The target was a lysozyme from Comamonas.

Target sequence: MVMAAFYESSNRHIGTPYMDKVGKGQPLTVCNGLTGKDVIAGKWYSPAECFRLEKKRYVQYEQTAKRSLTYWGSYNPFQQATFYDFLHNKGDGNFQTSTMRRDANAGNWVKACRENVRWNKGTVHGVSTVLPGLKIRGDANAEVCEWGLSWRG

Starting minibinder sequence: LKRLSRTTRDQLEAAMRWYRNAAAAAADDGDEDEADEIRLLATMEIQQILEEAYARMLEEEEEEDDQ

A model of the two together, with the target as the first chain:
């Protein structure tokens, strides 16, 4: 797998778990944004282990996407990446009730892409606050999603 | 607002061109499982490219605030 070997050699992942101050509840995080049961405090994760765990997570999210998005199989990787990002960072519950999912299933592709810009808030001292990191992510995801609609290689 | 750098856009385009070529070859061979695997790998690479860009863009924004 050429892409897997490339990922393992890139040094783009964080091998030692850290507390993610941007994430809800400041979760213990490792690799390229992995959280939850797979993350063990104090453990170092090699590039190969990070790839394996991330791929496992992608397969799980793919199962949710296939169940929840009528046109999933017709989306290209730009579009799929933005839905995966939403599932990973905002969760299944938020996705199932989202305007983004409803617009996507209604065939309103541009509107679905642009819903990404709305998901930019976290709770700071009990107050819903736009967080710069989430704003950057949401705005860029909307751009990539819309670019996927017109991409010609 | 356009935030992605030209370098990041070039990386994303390269990943998509790889995806299209590899997926077409898998489809020509009738290997649907390989085609699905190729799409997943391309999606993972694209997200990796974006995560690096997001980190860089946030760092740049923090430096501007310090100016």
């Amino acid at each position: 797998m050429v892409m897997a070997a490339f990922y393992e050699s890139s040094n783009r992942h964080i091998g030692t778990p850290y507390m993610d101050k941007v994430g809800k509840g400041q979760p213990l995080t490792v690799c390229n944004g992995l959280t939850g049961k797979d993350v063990i405090a104090g453990k170092w994760y090699s590039p190969a282990e990070c790839f394996r765990l991330e791929k496992k997570r992608y397969v799980q999210y793919e199962q949710t996407a296939k169940r929840s998005l009528t046109y999933w199989g017709s989306y290209n990787p730009f579009q799929q990446a933005t839905f995966y990002d939403f599932l990973h960072n905002k969760g299944d519950g938020n996705f199932q009730t989202s305007t983004m999912r409803r617009d996507a299933n209604a065939g309103n592709w541009v509107k679905a892409c642009r819903e990404n810009v709305r998901w930019n808030k976290g709770t700071v001292h009990g107050v819903s606050t736009v967080l710069p990191g989430l704003k950057i992510r949401g705005d860029a995801n909307a751009e990539v999603c819309e670019w996927g609609l017109s991409w010609r290689g | 607002l356009k935030r992605l750098s030209r370098t990041t856009r070039d990386q994303l385009e390269a990943a998509m061109r790889w995806y299209r070529n590899a997926a077409a070859a898998a489809a020509d061979d009738g290997d649907e499982d390989e085609a699905d695997e190729i799409r997943l790998l391309a999606t993972m690479e694209i997200q990796q490219i974006l995560e690096e860009a997001y980190a860089r863009m946030l760092e740049e924004e923090e430096e501007e605030d310090d100016q």

All structures and effects on binding described here were predicted computationally, and none was measured in a laboratory.

## Trial 1

The swaps L1→N + M57→W were predicted to destabilize the complex severely, so the starting design remained the incumbent. Binder position 1, in a loop, traded a marginal contact with target E143 for one with D139. In helix 2, tryptophan met target I136 as methionine had, its bulk finding no new partner, while binder L58 lost target P132. These modest changes did not readily explain so large a loss.

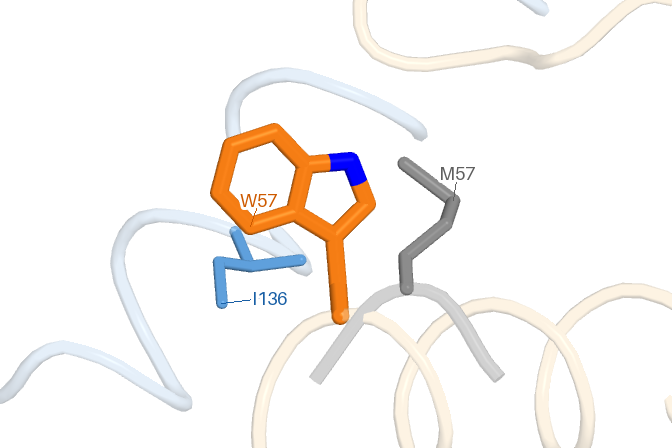
M57→W beside target I136, with the old side chain in gray, the new one in orange and target residues in blue. The close-ups each come from a single predicted structure, whose polar contacts are dashed; the text goes by what most predictions agree on, which may be fewer bonds.

## Trial 2

With A42→Y + Q47→D in helix 2, the binder greatly underperformed the incumbent in silico. Tyrosine kept alanine's contact with target P77. Glutamine had hydrogen-bonded to target D85, whereas aspartate bonded to target Y58 and brought a negative charge close to D85. Repulsion between the acids was a plausible cause, although crowding by the tyrosine could also have contributed.

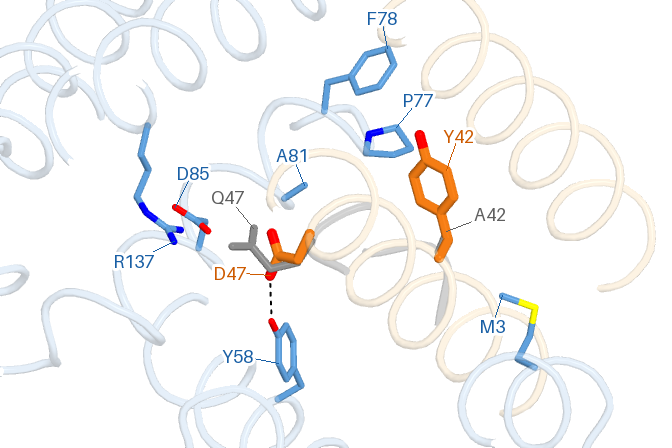
A42→Y + Q47→D with target Y58, P77 and D85.

## Trial 3

The single swap M44→A underperformed in silico. From the middle of helix 2, methionine had reached target F51, E54, K55 and Y58, but alanine reached only Y58. Binder L40 and Q47 also lost their packing against that tyrosine, suggesting that the long, flexible side chain both filled this surface and helped seat its neighbours.

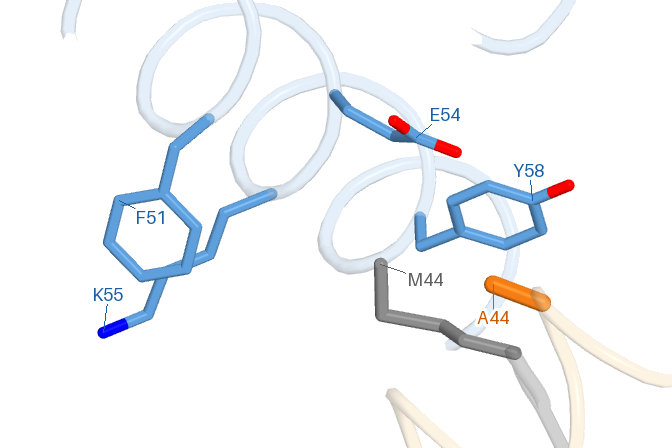
M44→A among target F51, E54, K55 and Y58.

## Trial 4

For E45→M + L50→F, both in helix 2, the prediction was a strongly destabilized complex. Methionine preserved the contact with target F6 but could not replace glutamate's salt bridge to target R12, and binder E52 lost its own bridge to that arginine. Phenylalanine met target V144, as leucine had. Lost charge pairing seemed the likelier cause, though the swaps were not separated.

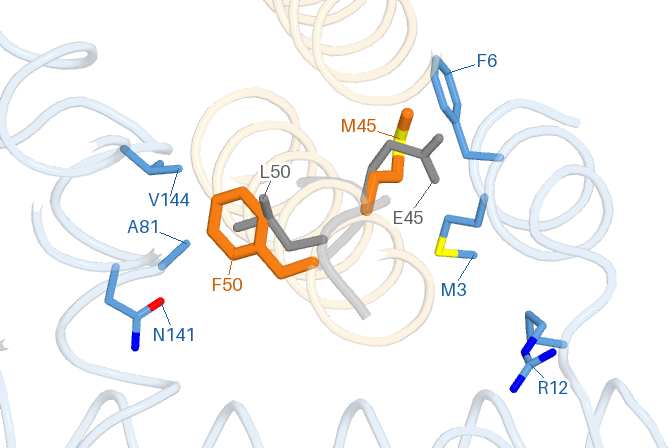
E45→M + L50→F with target F6, R12 and V144.

## Trial 5

The pair M44→R + E61→P was predicted to destabilize the complex. Arginine formed a salt bridge with target E54 and retained Y58, but gave up F51 and K55. Proline, late in helix 2, lost glutamate's faint contacts with target P132 and I136 and may have disturbed the helix. Read alongside trial 3, the result suggested that nonpolar coverage mattered at binder position 44.

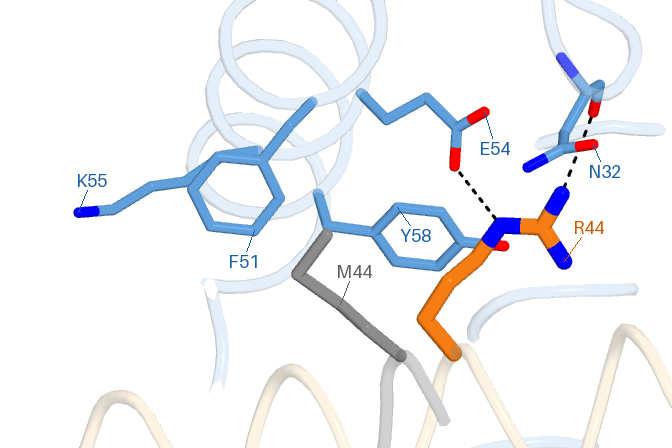
M44→R among target F51, E54, K55 and Y58.

## Trial 6

In helix 1, R9→N + M16→H yielded a design that underperformed in silico. Arginine had paired with target E143 and lain against W147, whereas the short, neutral asparagine only grazed W147. Histidine kept target F78 and W151 but lost methionine's contacts with N76 and P77. Either loss could have loosened this helix.

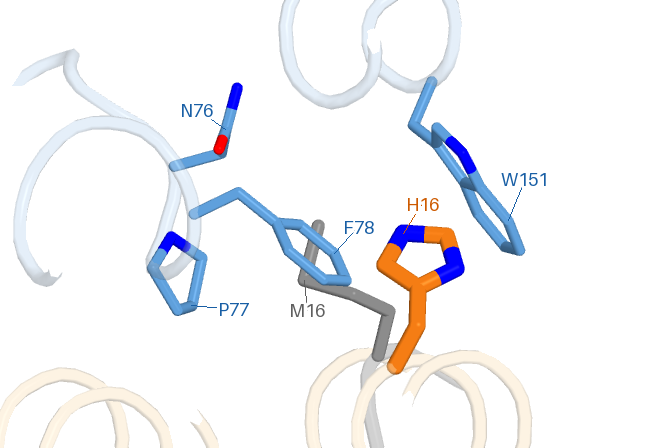
M16→H with target N76, P77, F78 and W151.

## Trial 7

Q48→E left the predicted stability of the complex essentially unchanged and was not retained. Glutamine, in helix 2, had rested against target Y7 and N32, while glutamate formed a salt bridge with target R12 instead. The new charge pair apparently made up for the lost contacts and little more.

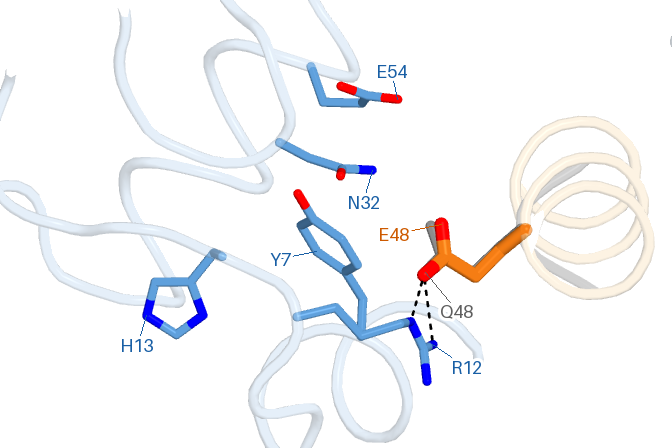
Q48→E near target Y7, R12 and N32.

## Trial 8

On its own, L40→W was predicted to destabilize the complex sharply. Leucine, in helix 2, had fitted against target K55 and Y58, while tryptophan touched K55 and E62. Nearby, binder L41, M44 and E45 lost target F51, K55 and F6, respectively. The large ring probably kept this stretch of helix from settling against the target.

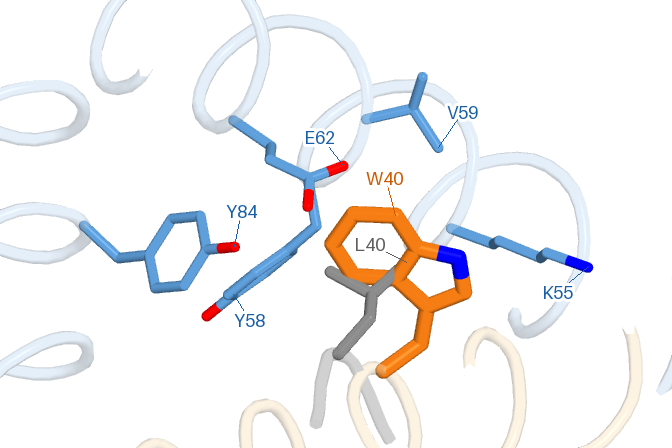
L40→W with target K55, Y58 and E62.

## Trial 9

The R20→D variant outperformed the incumbent in silico by a wide margin and replaced it. Arginine, in helix 1, had only brushed W151, R152 and G153 at the end of the target chain. Aspartate hydrogen-bonded to W151 and sat closely against it and G153, while binder L4 gained target A140. A short acid plausibly suited this site better than a long cation beside the target's own R152.

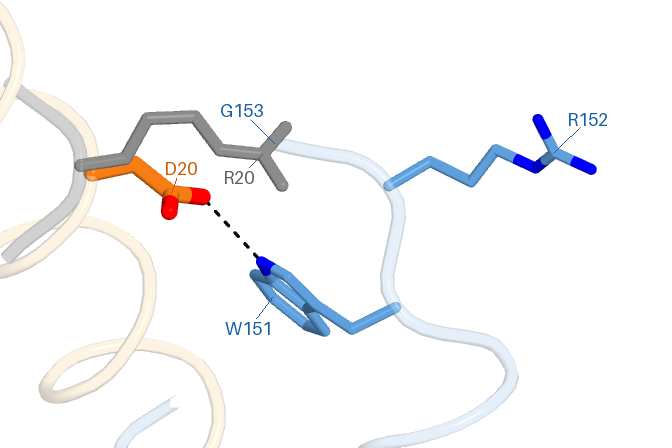
R20→D beside target W151, R152 and G153.

## Trial 10

Added to the D20 incumbent, M16→F + E37→Q underperformed heavily in silico. Phenylalanine kept methionine's target partners, N76, P77, F78 and W151, yet binder D20, one turn away, lost its hydrogen bond to W151. In helix 2, the neutral glutamine could not sustain the salt bridge to target K55. Either polar loss might have accounted for the decline.

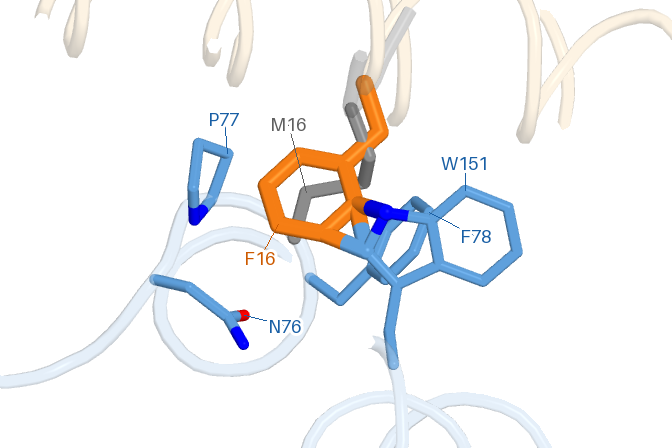
M16→F with target N76, P77, F78 and W151.

## Trial 11

Y54→L was predicted to destabilize the complex. Leucine, in helix 2, still lay against target I136 and R137, but lacked tyrosine's contact with A140 and its hydrogen bond to N141. The bond between binder Q47 and target D85 also disappeared. The position appeared to need reach and a polar tip as well as nonpolar surface.

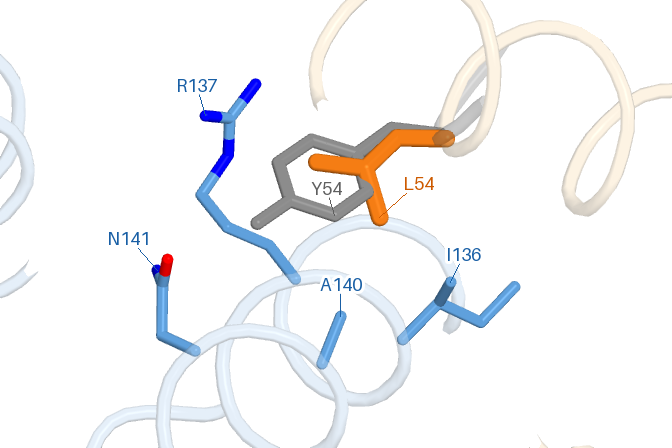
Y54→L among target I136, R137, A140 and N141.

## Trial 12

The design carrying L4→K + W18→F severely underperformed in silico. Leucine in the binder's opening loop had covered target A140 and E143, whereas lysine found no lasting partner despite the nearby acid. In helix 1, phenylalanine lost tryptophan's contact with target M3 and only skimmed V2. Binder R9, E13 and Y19 also lost interactions, consistent with a wider loosening of that helix.

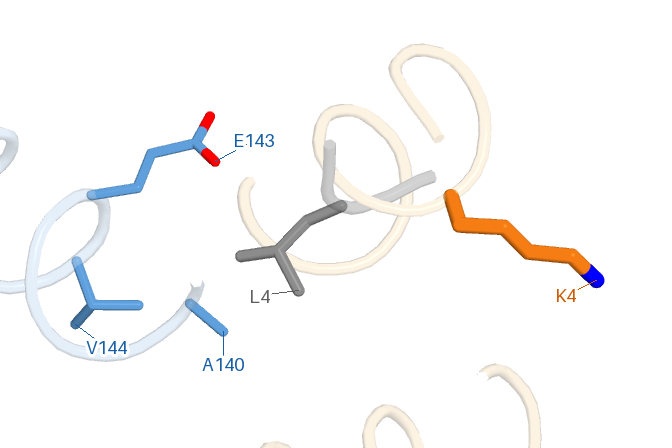
L4→K near target A140, E143 and V144.

## Trial 13

Together, R9→Y + L41→F were predicted to destabilize the complex greatly. Tyrosine kept target W147 and replaced the salt bridge to E143 with a hydrogen bond. Phenylalanine, in helix 2, added target F6 and Y7 to leucine's partners, M3 and F51. These local contacts did not explain the result, although binder M16, Y19 and R39 lost contacts with target N76, P77 and Q80, respectively, perhaps reflecting a shifted fit.

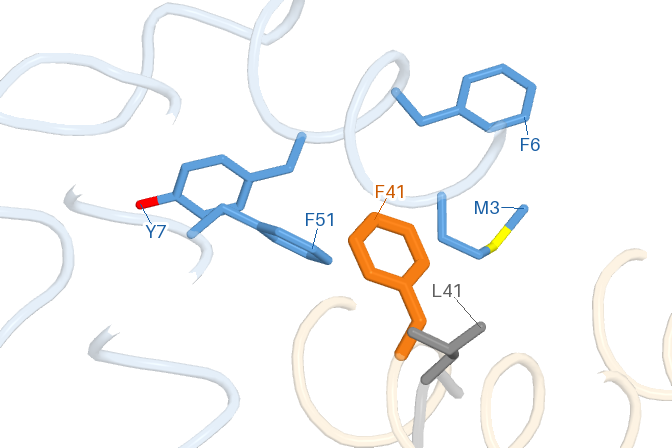
L41→F among target M3, F6, Y7 and F51.

## Trial 14

In silico, Y54→R performed on a par with the incumbent, which was kept. Arginine preserved the contacts with target I136, R137 and A140 and the hydrogen bond to N141, supporting the inference from trial 11. It also formed a salt bridge with target D85, a gain possibly offset by its closeness to the positively charged R137.

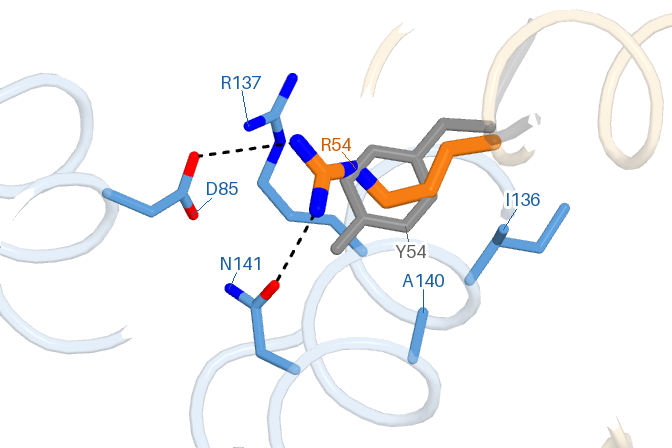
Y54→R with target D85, I136, R137, A140 and N141.

## Trial 15

The combination E45→L + Q48→R underperformed in silico. Leucine maintained the contacts with target M3 and F6 but forfeited the salt bridge to R12. One turn along helix 2, arginine lay against target F6 and Y7, where the incumbent's glutamine had met Y7 and R12. Removing an acid and adding a base probably made this face a poorer match for the target arginine.

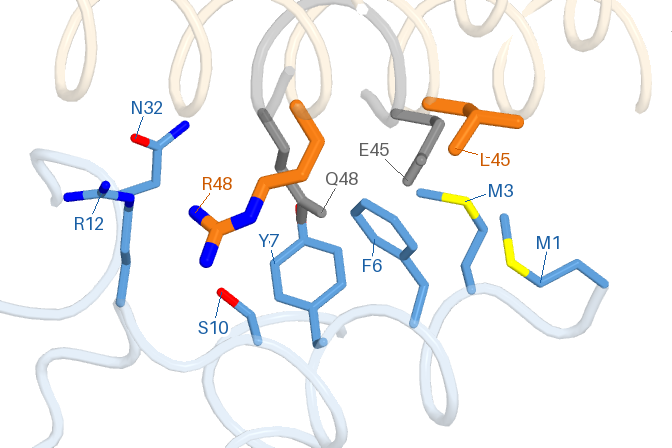
E45→L + Q48→R with target M3, F6, Y7 and R12.

## Trial 16

The swaps I38→V + L50→K, both in helix 2, were predicted to stabilize the complex and joined D20 in a new incumbent. Binder position 38 had no consistent target partner before or after. At position 50, lysine exchanged leucine's nonpolar contact with target V144 for a hydrogen bond to N141, and binder Q47 gained packing against target D85. Lysine offered the more direct explanation, but an indirect contribution from valine could not be excluded.

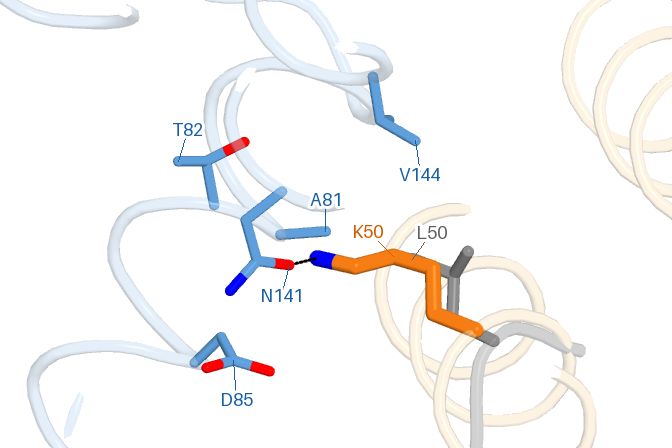
L50→K near target D85, N141 and V144.

## Trial 17

Against this incumbent, I46→L + Q47→L underperformed drastically in silico. Leucine at binder position 46 retained target P77 and F78. At position 47, leucine met target Y58 and A81 but could not reproduce glutamine's hydrogen bond to D85. Binder K50 formed a salt bridge with that acid instead, while approaching the like charge of target R137, an arrangement that apparently did not compensate.

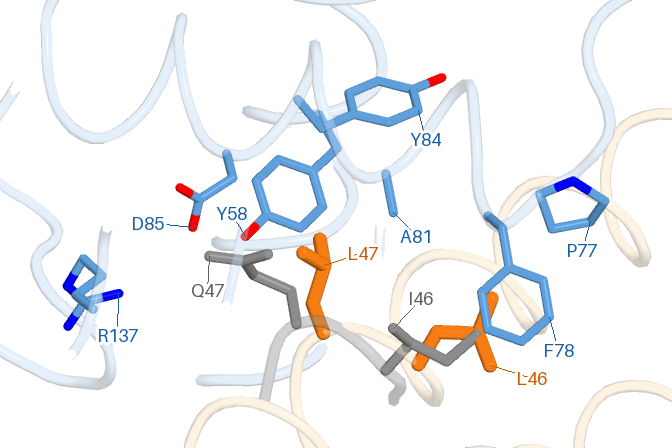
I46→L + Q47→L with target Y58, P77, F78, A81 and D85.

## Trial 18

With T43→A + Q47→L, the complex was predicted to be strongly destabilized. Alanine, in helix 2, kept target A81 but exchanged Q80 for Y84. Leucine touched target Y58, A81 and D85 without the hydrogen bond, and binder K50 again paired with D85. Every replacement of binder Q47 had thus accompanied a large predicted loss, implicating its amide, although none was made alone.

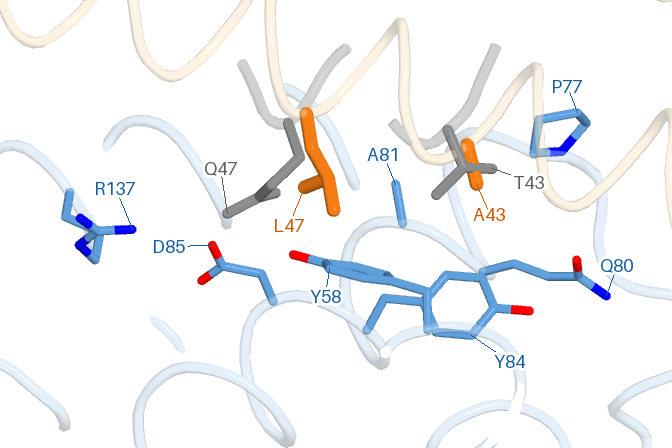
T43→A + Q47→L with target Y58, Q80, A81, Y84 and D85.

## The resulting design

The best design overall came from trial 16. It carried R20→D + I38→V + L50→K and far outperformed the starting binder in silico.

Final sequence: LKRLSRTTRDQLEAAMRWYDNAAAAAADDGDEDEADEVRLLATMEIQQIKEEAYARMLEEEEEEDDQ

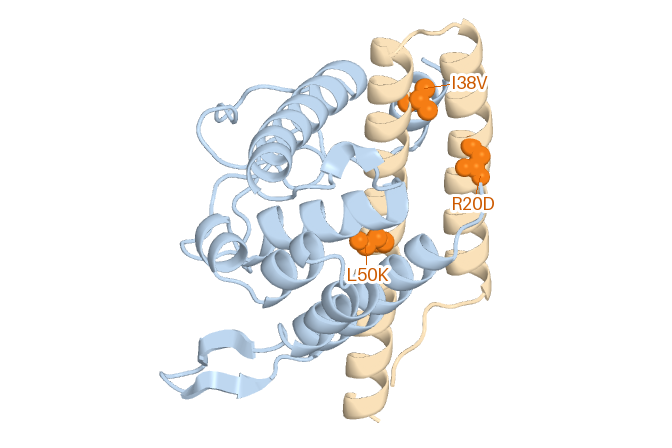
The final complex, with the target in pale blue, the binder in pale orange and the side chains that differ from the start as orange spheres.

Along helix 2, which carried most of the interface, the predictions favored medium-sized nonpolar side chains at binder L40 and M44, against the target surface formed by F51, K55 and Y58. At position 54 they favored a long side chain able to hydrogen-bond to target N141, with tyrosine and arginine serving about equally. Less direct evidence, from paired swaps, supported an amide at 47 facing target D85, lysine at 50 facing N141, and acids at 37 and 45 facing K55 and R12.

On helix 1, the clearest predicted preference was for aspartate over arginine at position 20, beside target W151. Paired swaps also tentatively favored flexible methionine at 16 against target P77 and F78, arginine at 9 against W147, and leucine at 4 in the preceding loop.

The predictions argued against a bulky ring at binder position 40, a very small side chain at 44 and leucine at 54, and less certainly against an acid or a nonpolar residue at 47 or the loss of charge at 45. Every design that introduced a new aromatic residue underperformed in silico, though usually alongside another swap. Overall, the predictions favored keeping the central nonpolar contacts at their existing size and matching the surrounding polar side chains to the target's charges and hydrogen-bonding groups.